Interviewer: What surface of the target does this binder cover?

Designer: A mostly helical patch on PaaI, an acyl-coenzyme A thioesterase from Bacteroidota, where aromatic and aliphatic side chains lie among polar and positively charged ones. The binder is a nanobody. Its structures and binding outcomes are all predictions from modelling, with nothing measured.

Interviewer: The target sequence is: MASGAEKFKNIITNSFKYRVFTLQRLPMAWLAGLKVASLDEKSASVTIRYGYLTQNPFRSLYFACLAMAAELSTGVLAMMHVFEAKPSISMLVVGMKAEFTKKAVGKITFVCTDGDAIAQAIAESKATGEGRTVTILSKGTDEAGDTVAEFWFTWSFKAKKA

The starting nanobody is: QVQLQESGGGLVQAGGSLRLSCAASERTFSNYAMGWYRQAPGKEREFVATILNPRNTGYADSVKGRFTISRDNAKNTVYLQMNSLKPEDTAVYYCAATTMLSLFGEIYWGQGTQVTVSS

The two are predicted to dock like this:
């Protein structure tokens, strides 16, 4: 019997399922060419490439496209803990901070490794019945290994009453 | 328990065209997302095109502008029109189906049809 996390991972990492999901439910991720390169309960990575649909007027990646890739890395990682959870958990981004440190060209990989912090926030929400927030980092690196951007997303999780 | 059967493959010269068909054994065909994948010898199976409905299609970058996916729900058939074929399009082409009604539906694959593009 597969866990909710295993079921979600199998959907997101399957090429056909992921493409159907994004075309149906998250078409901007399809248009921007976002790919989930890796996913487990502790970490996630998402890639985006510089190209016509993701460019800014200065021949680099548009910051909103970077933000979308970074947010997706945190969002799919959160879903590893939320998908089919009992009781149901609501999740919502309530804040964002970003720092940009290098011109973003080529393929950028956003990695979030805060899966344990997400799990802890959810456990605390279950224990208290209150919403809990956690601020988690998605770090974007280019193909040379240099950091181009860092995004801090504040996620709110709340266990729902039956 | 969807059975898929591809047809329309064959040998064609570079610059030519082929139309692939995939017939599905499914009364609720309109509830299925359909796709085409291909696999060249020694390579992994790769995405070609997906169709949810006539207004919602997506393509691999390597085939955009040359390939068109379409479906006829009355005939339970999905098509891949392949124009301006190149030798690198040579592969076995597989039809795929999965229900849009559930994220957990199985993926069904056809047996594949060979497309060979000669220079």
């Amino acid at each position: 019997m597969a866990s909710g996390a295993e079921k979600f991972k199998n959907i997101i990492t399957n090429s056909f399922k992921y493409r159907v999901f994004t075309l149906q439910r998250l078409p901007m991720a399809w248009l921007a060419g976002l790919k989930v390169a890796s996913l487990d309960e502790k970490s996630a990575s998402v890639t985006i490439r510089y190209g016509y649909l993701t460019q800014n007027p200065f021949r680099s990646l548009y910051f909103a496209c970077l933000a979308m890739a970074a947010e997706l890395s945190t969002g799919v990682l959160a879903m590893m803990h939320v998908f089919e959870a009992k009781p149901s958990i609501s999740m919502l981004v309530v804040g964002m901070k970003a720092e940009f440190t290098k011109k973003a060209v080529g393929k950028i990989t956003f990695v979030c490794t805060d899966g344990d912090a997400i799990a802890q926030a959810i456990a605390e929400s279950k224990a208290t019945g209150e919403g809990r927030t956690v601020t988690i980092l998605s770090k974007g690196t280019d193909e040379a290994g240099d950091t181009v951007a860092e995004f801090w997303f504040t996620w709110s999780f709340k266990a729902k009453k039956a | 328990q969807v059975q898929l059967q591809e047809s329309g493959g064959g040998l064609v010269q570079a610059g030519g065209s082929l139309r692939l068909s995939c017939a599905a054994s499914e009364r609720t065909f309109s509830n299925y997302a359909m796709g085409w994948y291909r696999q060249a010898p020694g390579k992994e199976r790769e995405f070609v095109a997906t169709i949810l409905n006539p207004r919602n299609t997506g393509y691999a970058d390597s085939v955009k502008g040359r390939f068109t996916i379409s479906r006829d729900n009355a005939k339970n058939t999905v098509y891949l029109q392949m124009n301006s074929l190149k030798p690198e399009d040579t592969a076995v082409y597989y039809c795929a189906a999965t229900t849009m009604l559930s994220l957990f539906g199985e993926i069904y694959w056809g047996q594949g049809t060979q497309v060979t593009v000669s220079s």

How do they meet?

Designer: Numbering runs sequentially along each chain, with no antibody scheme. Target F16 lies against the binder's framework Y37 and CDR3 residues A96, T98 and I107, while CDR3 also hydrogen-bonds to target K17. CDR1 meets target V20, CDR2 covers target L23 and Q24, and the binder's framework F47 rests against target R19 and W30.

Interviewer: Taking that as the working design, does T98->D/S102->K make the binder stick better?

Designer: No, predicted binding is far worse. In CDR3, T98 rests against target F16 and hydrogen-bonds to target K17, which S102 only grazes. The variant has no reliable pose. Burying aspartate beside an aromatic ring could be costly, as could bringing two lysines together, but the effects cannot be separated. Neither edit is kept.

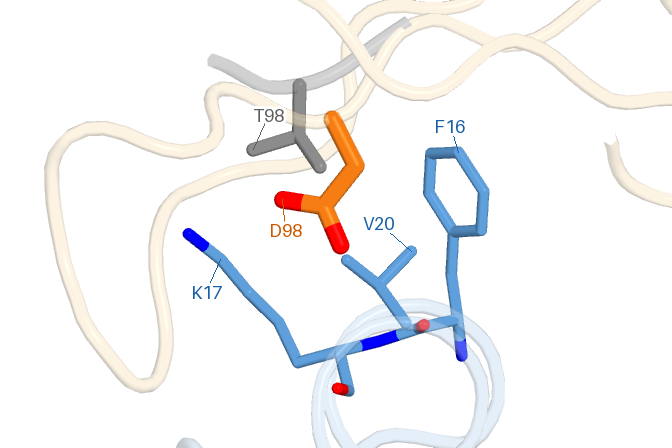
T98->D overlaid on the earlier pose, with the old side chain gray, the new one orange, and target F16, K17 and V20 blue. Each close-up shows one of several predicted models, with close polar atoms joined by dashes; the description keeps to bonds found in a majority of the models.

Interviewer: Would L52->G/S102->L disrupt binding?

Designer: Yes, the prediction is severe disruption, and both are dropped. L52 in CDR2 covers target L23 and Q24, whereas S102 hardly reaches the target. The variant cannot be placed with confidence. Glycine removes a hydrophobic side chain and may loosen the loop, though the edit at 102 could also contribute.

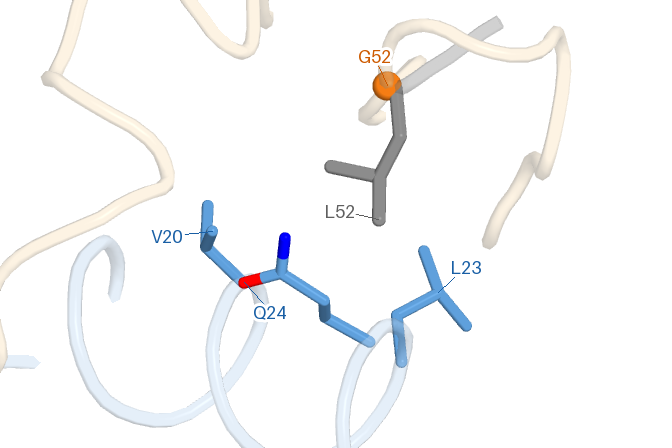
L52->G overlaid on the earlier pose, beside target V20, L23 and Q24.

Interviewer: What is the expected outcome of G58->F?

Designer: Likely much impaired, so glycine stays. This CDR2 position lightly touches target L23 and W30. An aromatic ring might seem a natural partner for them, but no dependable pose emerges, which suggests there is too little room.

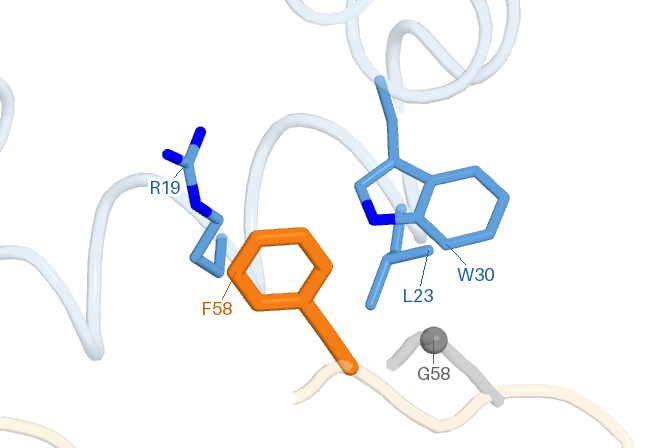
G58->F beside target R19, L23 and W30.

Interviewer: Does T57->K/I107->E improve binding?

Designer: Yes, predicted binding improves, and both edits enter the working design. I107 in CDR3 lies against target F16 and K17. Glutamate keeps the F16 contact and adds a hydrogen bond to target N14, and its charge may suit the nearby lysine. Position 57 in CDR2 only brushes target L23 before and after. The contacts point toward E107, but this step does not isolate it.

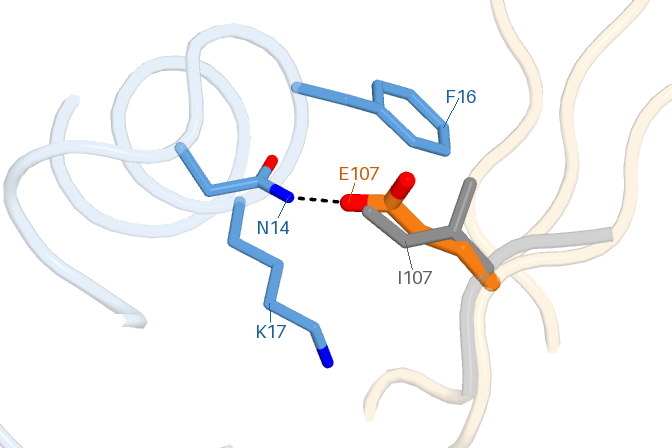
I107->E beside target N14, F16 and K17.

Interviewer: Would A97->N disrupt binding?

Designer: Yes, modelled binding suffers badly, so alanine remains. A97 in CDR3 makes only marginal contact with target F16, and the variant has no trustworthy pose to explain the loss. A polar amide might disturb the base of the loop.

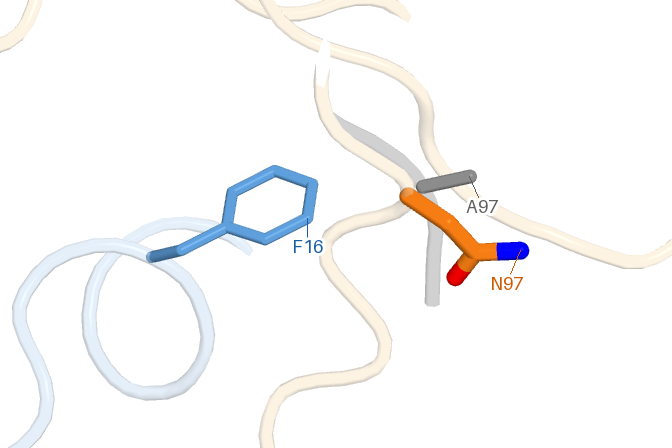
A97->N overlaid on the earlier pose, near target F16.

Interviewer: How should G35->L compare with the working design?

Designer: Binding is expected to be far weaker, and the edit is discarded. G35 in CDR1 just reaches target F16, and with leucine the binder finds no convincing placement. Having no side chain here may be what leaves space for the target's ring.

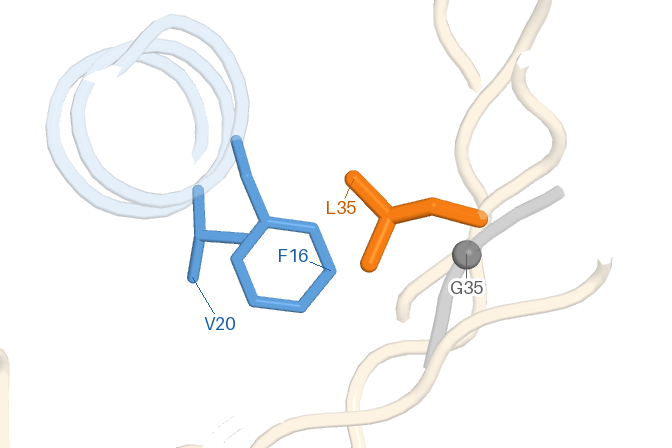
G35->L near target F16 and V20.

Interviewer: Does T50->L make the binder hold on better?

Designer: Yes, it improves predicted binding. T50 in CDR2 rests only on target L23, while leucine reaches target R19, V20, L23 and W30. A longer, nonpolar side chain appears to fill this largely hydrophobic patch, where even arginine offers a carbon-rich stem. L50 joins K57 and E107 in the working design.

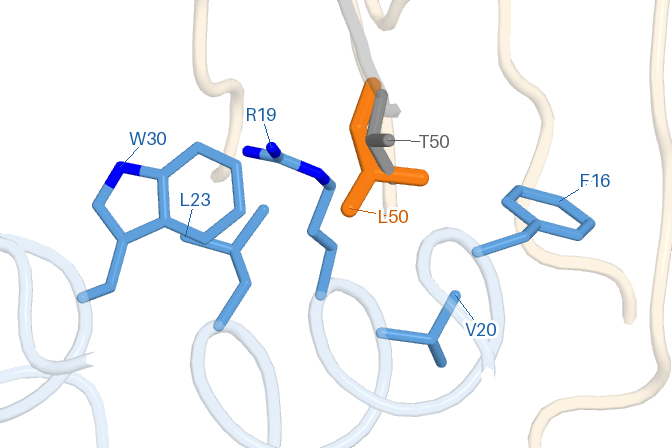
T50->L among target F16, R19, V20, L23 and W30.

Interviewer: Would the reversal L50->T/K57->T disrupt binding?

Designer: Yes, computed binding weakens, so L50 and K57 stay. Threonine at 50 retains target L23 but gives up target R19, V20 and W30. Position 57 skims target L23 either way. That fits the benefit of leucine alone and leaves the value of K57 unsettled.

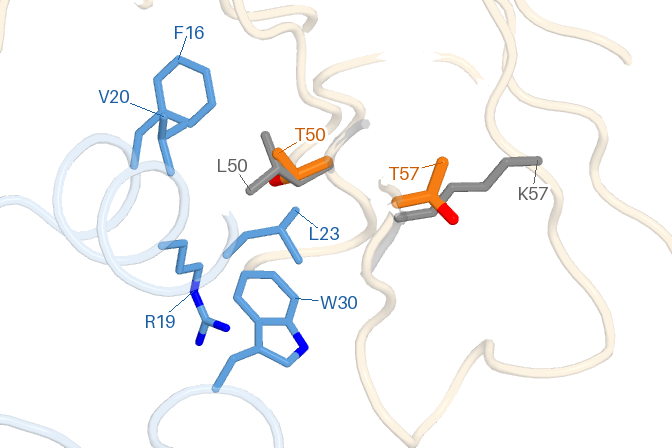
L50->T/K57->T with target F16, R19, V20, L23 and W30.

Interviewer: What do you expect from L50->T/N56->L?

Designer: Likely impaired binding, and neither edit carries forward. T50 now makes only glancing contacts with target F16, V20, L23 and W30. At 56 in CDR2, leucine lies against target L23 as asparagine does. The added hydrophobicity there apparently cannot replace the packing lost at 50.

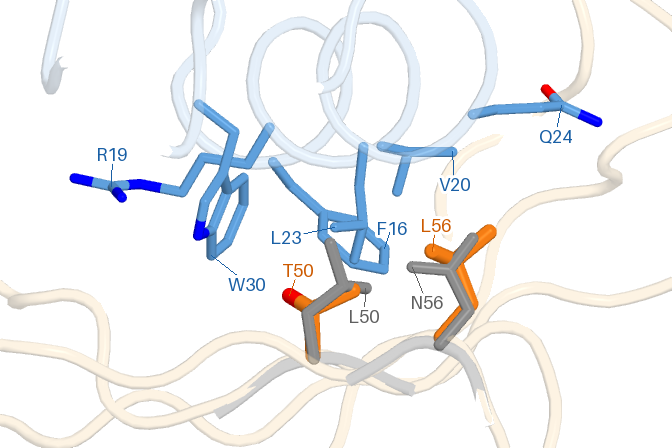
L50->T/N56->L with target F16, R19, V20, L23, Q24 and W30.

Interviewer: Does M100->H/E107->M strengthen binding?

Designer: No, predicted binding is worse, and the working design stands. In CDR3, histidine keeps the backbone hydrogen bond that M100 makes to target Q24 and adds further hydrogen bonding there. Binder L50 also gains contact with target F16. Methionine at 107 preserves glutamate's current packing against target F16 and K17, but loses the bond to target N14. That loss, along with the charge, may outweigh the gains, although histidine could carry its own cost.

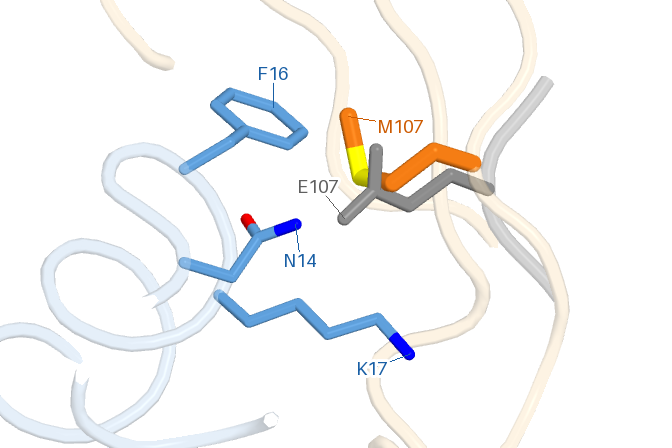
E107->M beside target N14, F16 and K17.

Interviewer: Would G58->F/F104->V disrupt binding?

Designer: Yes, heavily in the prediction, so both are set aside. G58 sits at the fringe of target L23 and W30, and F104 in CDR3 nestles against target I11 and F83. The variant yields no reliable pose. Valine might fall short of that hydrophobic pair, but G58->F is already damaging alone, so valine's effect is unknown.

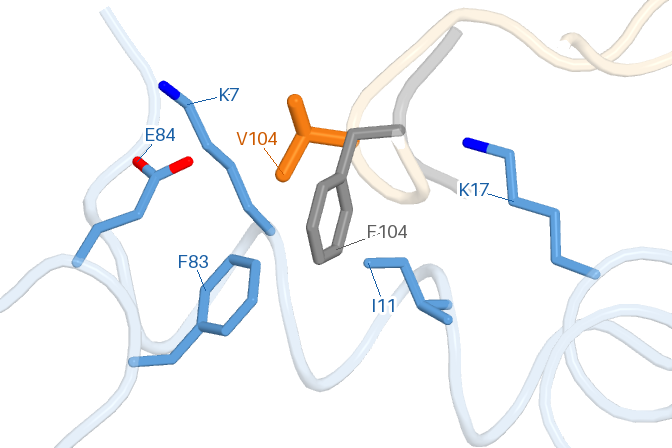
F104->V with target K7, I11, K17, F83 and E84.

Interviewer: What is the outlook for N56->M/A97->M?

Designer: Predicted binding is comparable, so the working design is unchanged. N56 rests on target L23, while methionine only skims target L23 and Q24. Position 97 stays in faint contact with target F16. Since methionine is tolerated in this pair, size alone seems an unlikely explanation for the result with asparagine at 97.

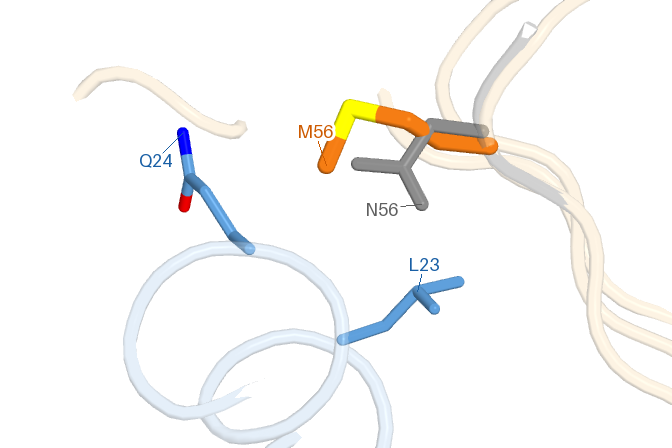
N56->M beside target L23 and Q24.

Interviewer: Does G35->M make the binder stick better?

Designer: No, modelled binding is far worse, and glycine is retained. Methionine makes fuller contact with target F16 than glycine does, but binder Y37 loses its packing against that ring. Together with the leucine result, this suggests that bulk at 35 crowds the seat for target F16. A new contact can come at the expense of an existing one.

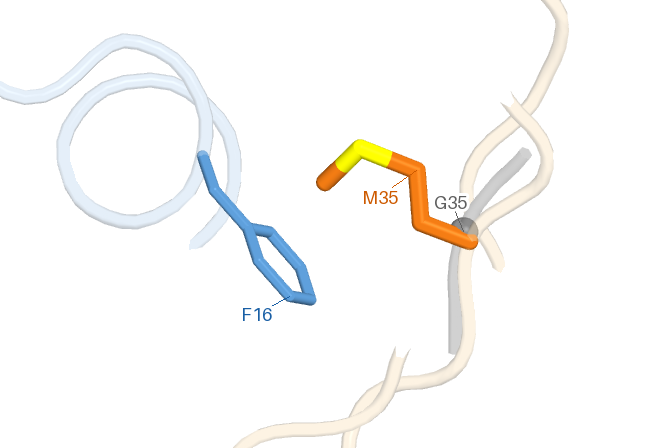
G35->M beside target F16.

Interviewer: Would A33->T disrupt binding?

Designer: Yes, a large loss is predicted, so alanine stays. Both side chains at this CDR1 position lie against target V20, and the contacts do not explain the difference. Threonine's branch or hydroxyl may fit poorly in a tight, nonpolar spot.

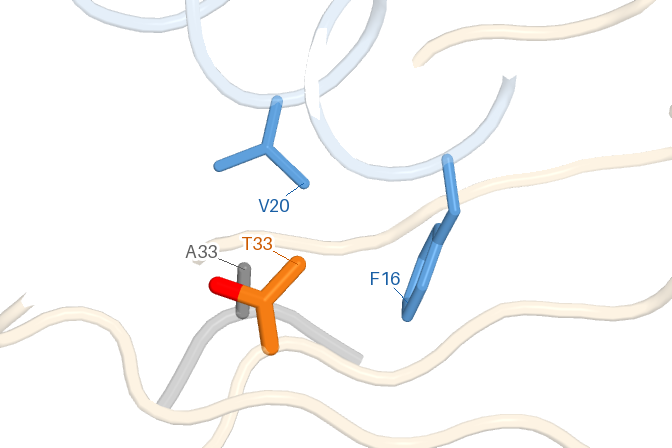
A33->T near target F16 and V20.

Interviewer: How is A97->R/M100->L expected to fare?

Designer: Likely much worse than the working design, and neither edit is adopted. A97 grazes target F16 and M100 makes a backbone hydrogen bond to target Q24, but the variant's placement is too uncertain to compare. Leucine could in principle keep a backbone bond. Arginine, like asparagine, may be too polar for 97, though this step cannot assign the blame.

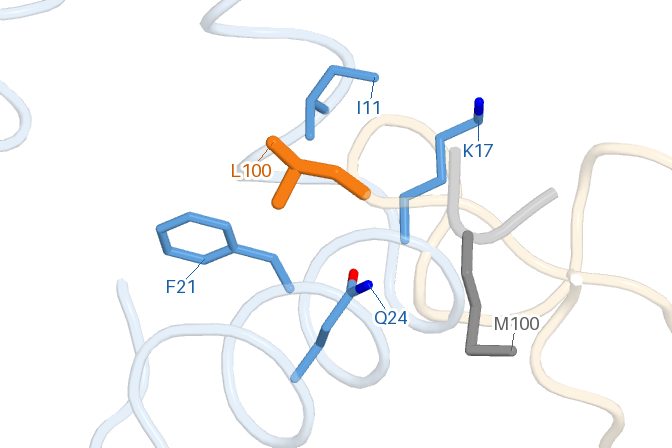
M100->L overlaid on the earlier pose, with target I11, K17, F21 and Q24.

Interviewer: Does L52->E improve binding?

Designer: No, computed binding falls, and leucine stays. Glutamate still lies against target L23 and Q24, so the partners are unchanged. The likely cost is chemical: a carboxylate beside the target's leucine gives up some contact with water and gains no hydrogen bond to the target in return.

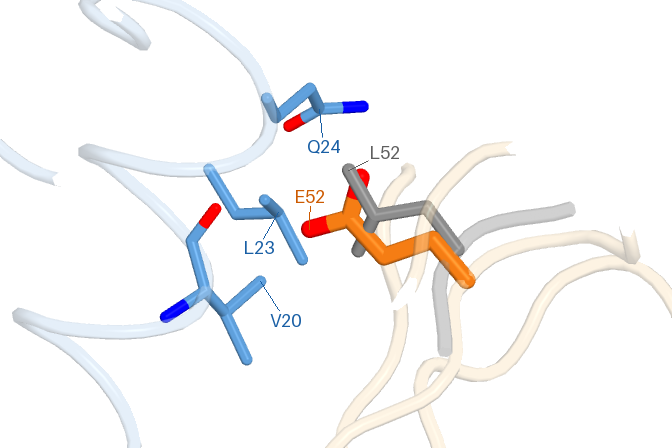
L52->E beside target V20, L23 and Q24.

Interviewer: Would N56->S disrupt binding?

Designer: No, predicted binding looks undisturbed. The shorter serine only brushes target L23, where asparagine makes firmer contact. As with methionine here, loosening that contact seems to matter little. With no gain, N56 remains.

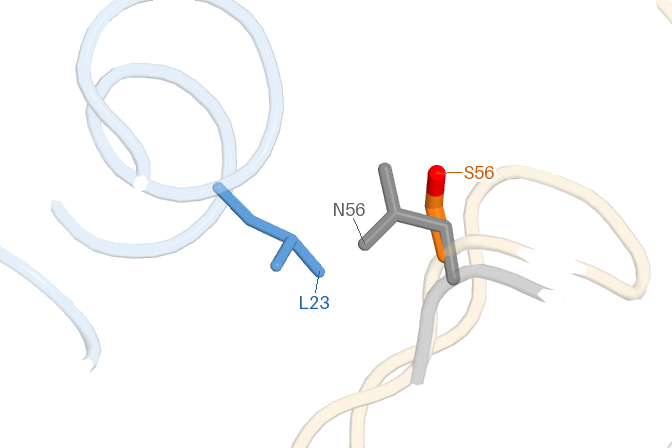
N56->S beside target L23.

Interviewer: What is the expected outcome of L52->F?

Designer: Likely impaired, so leucine is kept. Phenylalanine holds on to target L23 and Q24 and also reaches target V20, but binder N56 loses its packing against target L23. That contact seems dispensable given the serine result, so a poorer fit of the broad, rigid ring may be the better explanation.

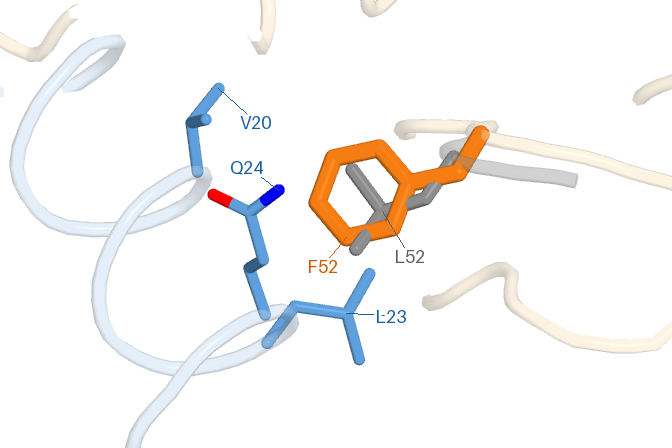
L52->F beside target V20, L23 and Q24.

Interviewer: Which design comes out best overall?

Designer: The one carrying T50->L/T57->K/I107->E. It is predicted to bind far better than the start, with moderate confidence in the modelled interface.

Its sequence is: QVQLQESGGGLVQAGGSLRLSCAASERTFSNYAMGWYRQAPGKEREFVALILNPRNKGYADSVKGRFTISRDNAKNTVYLQMNSLKPEDTAVYYCAATTMLSLFGEEYWGQGTQVTVSS

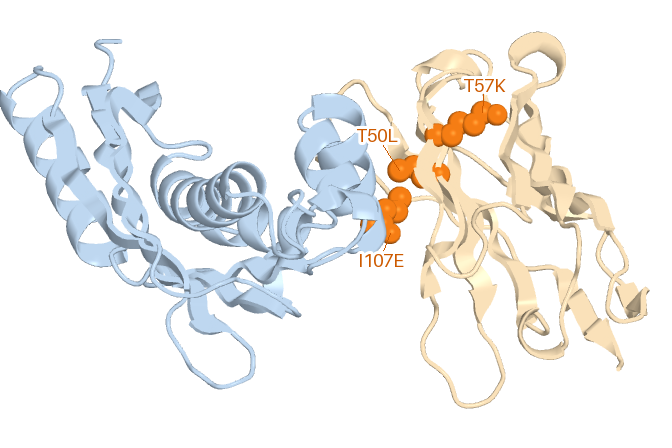
The whole final complex, with the target pale blue, the binder pale orange and the side chains of T50->L/T57->K/I107->E as orange spheres.

Interviewer: What does this target want from a binder?

Designer: The predictions favor well-fitted aliphatic packing over the helical patch. Leucine at binder position 50, spanning target R19, V20, L23 and W30, is the clearest gain. At 52, leucine suits target L23 and Q24 better than a charged or aromatic side chain. They also favor designs with glutamate at 107, bonding to target N14 beside target F16 and K17, though that edit is never isolated.

The favored design keeps binder Y37, A96 and T98 around target F16, and the backbone of binder L103 and G105 bonded to target K17. Its aromatic F47 meets target R19 and W30, and its F104 meets target I11 and F83. Binder position 56 looks tolerant, and 57 makes little contact.

The predictions argue against enlarging binder A33, putting bulk at G35 or G58, and, more tentatively, placing polar or charged side chains at 97. They favor filling the space at 50 while leaving room for the target's own side chains, especially F16 and V20.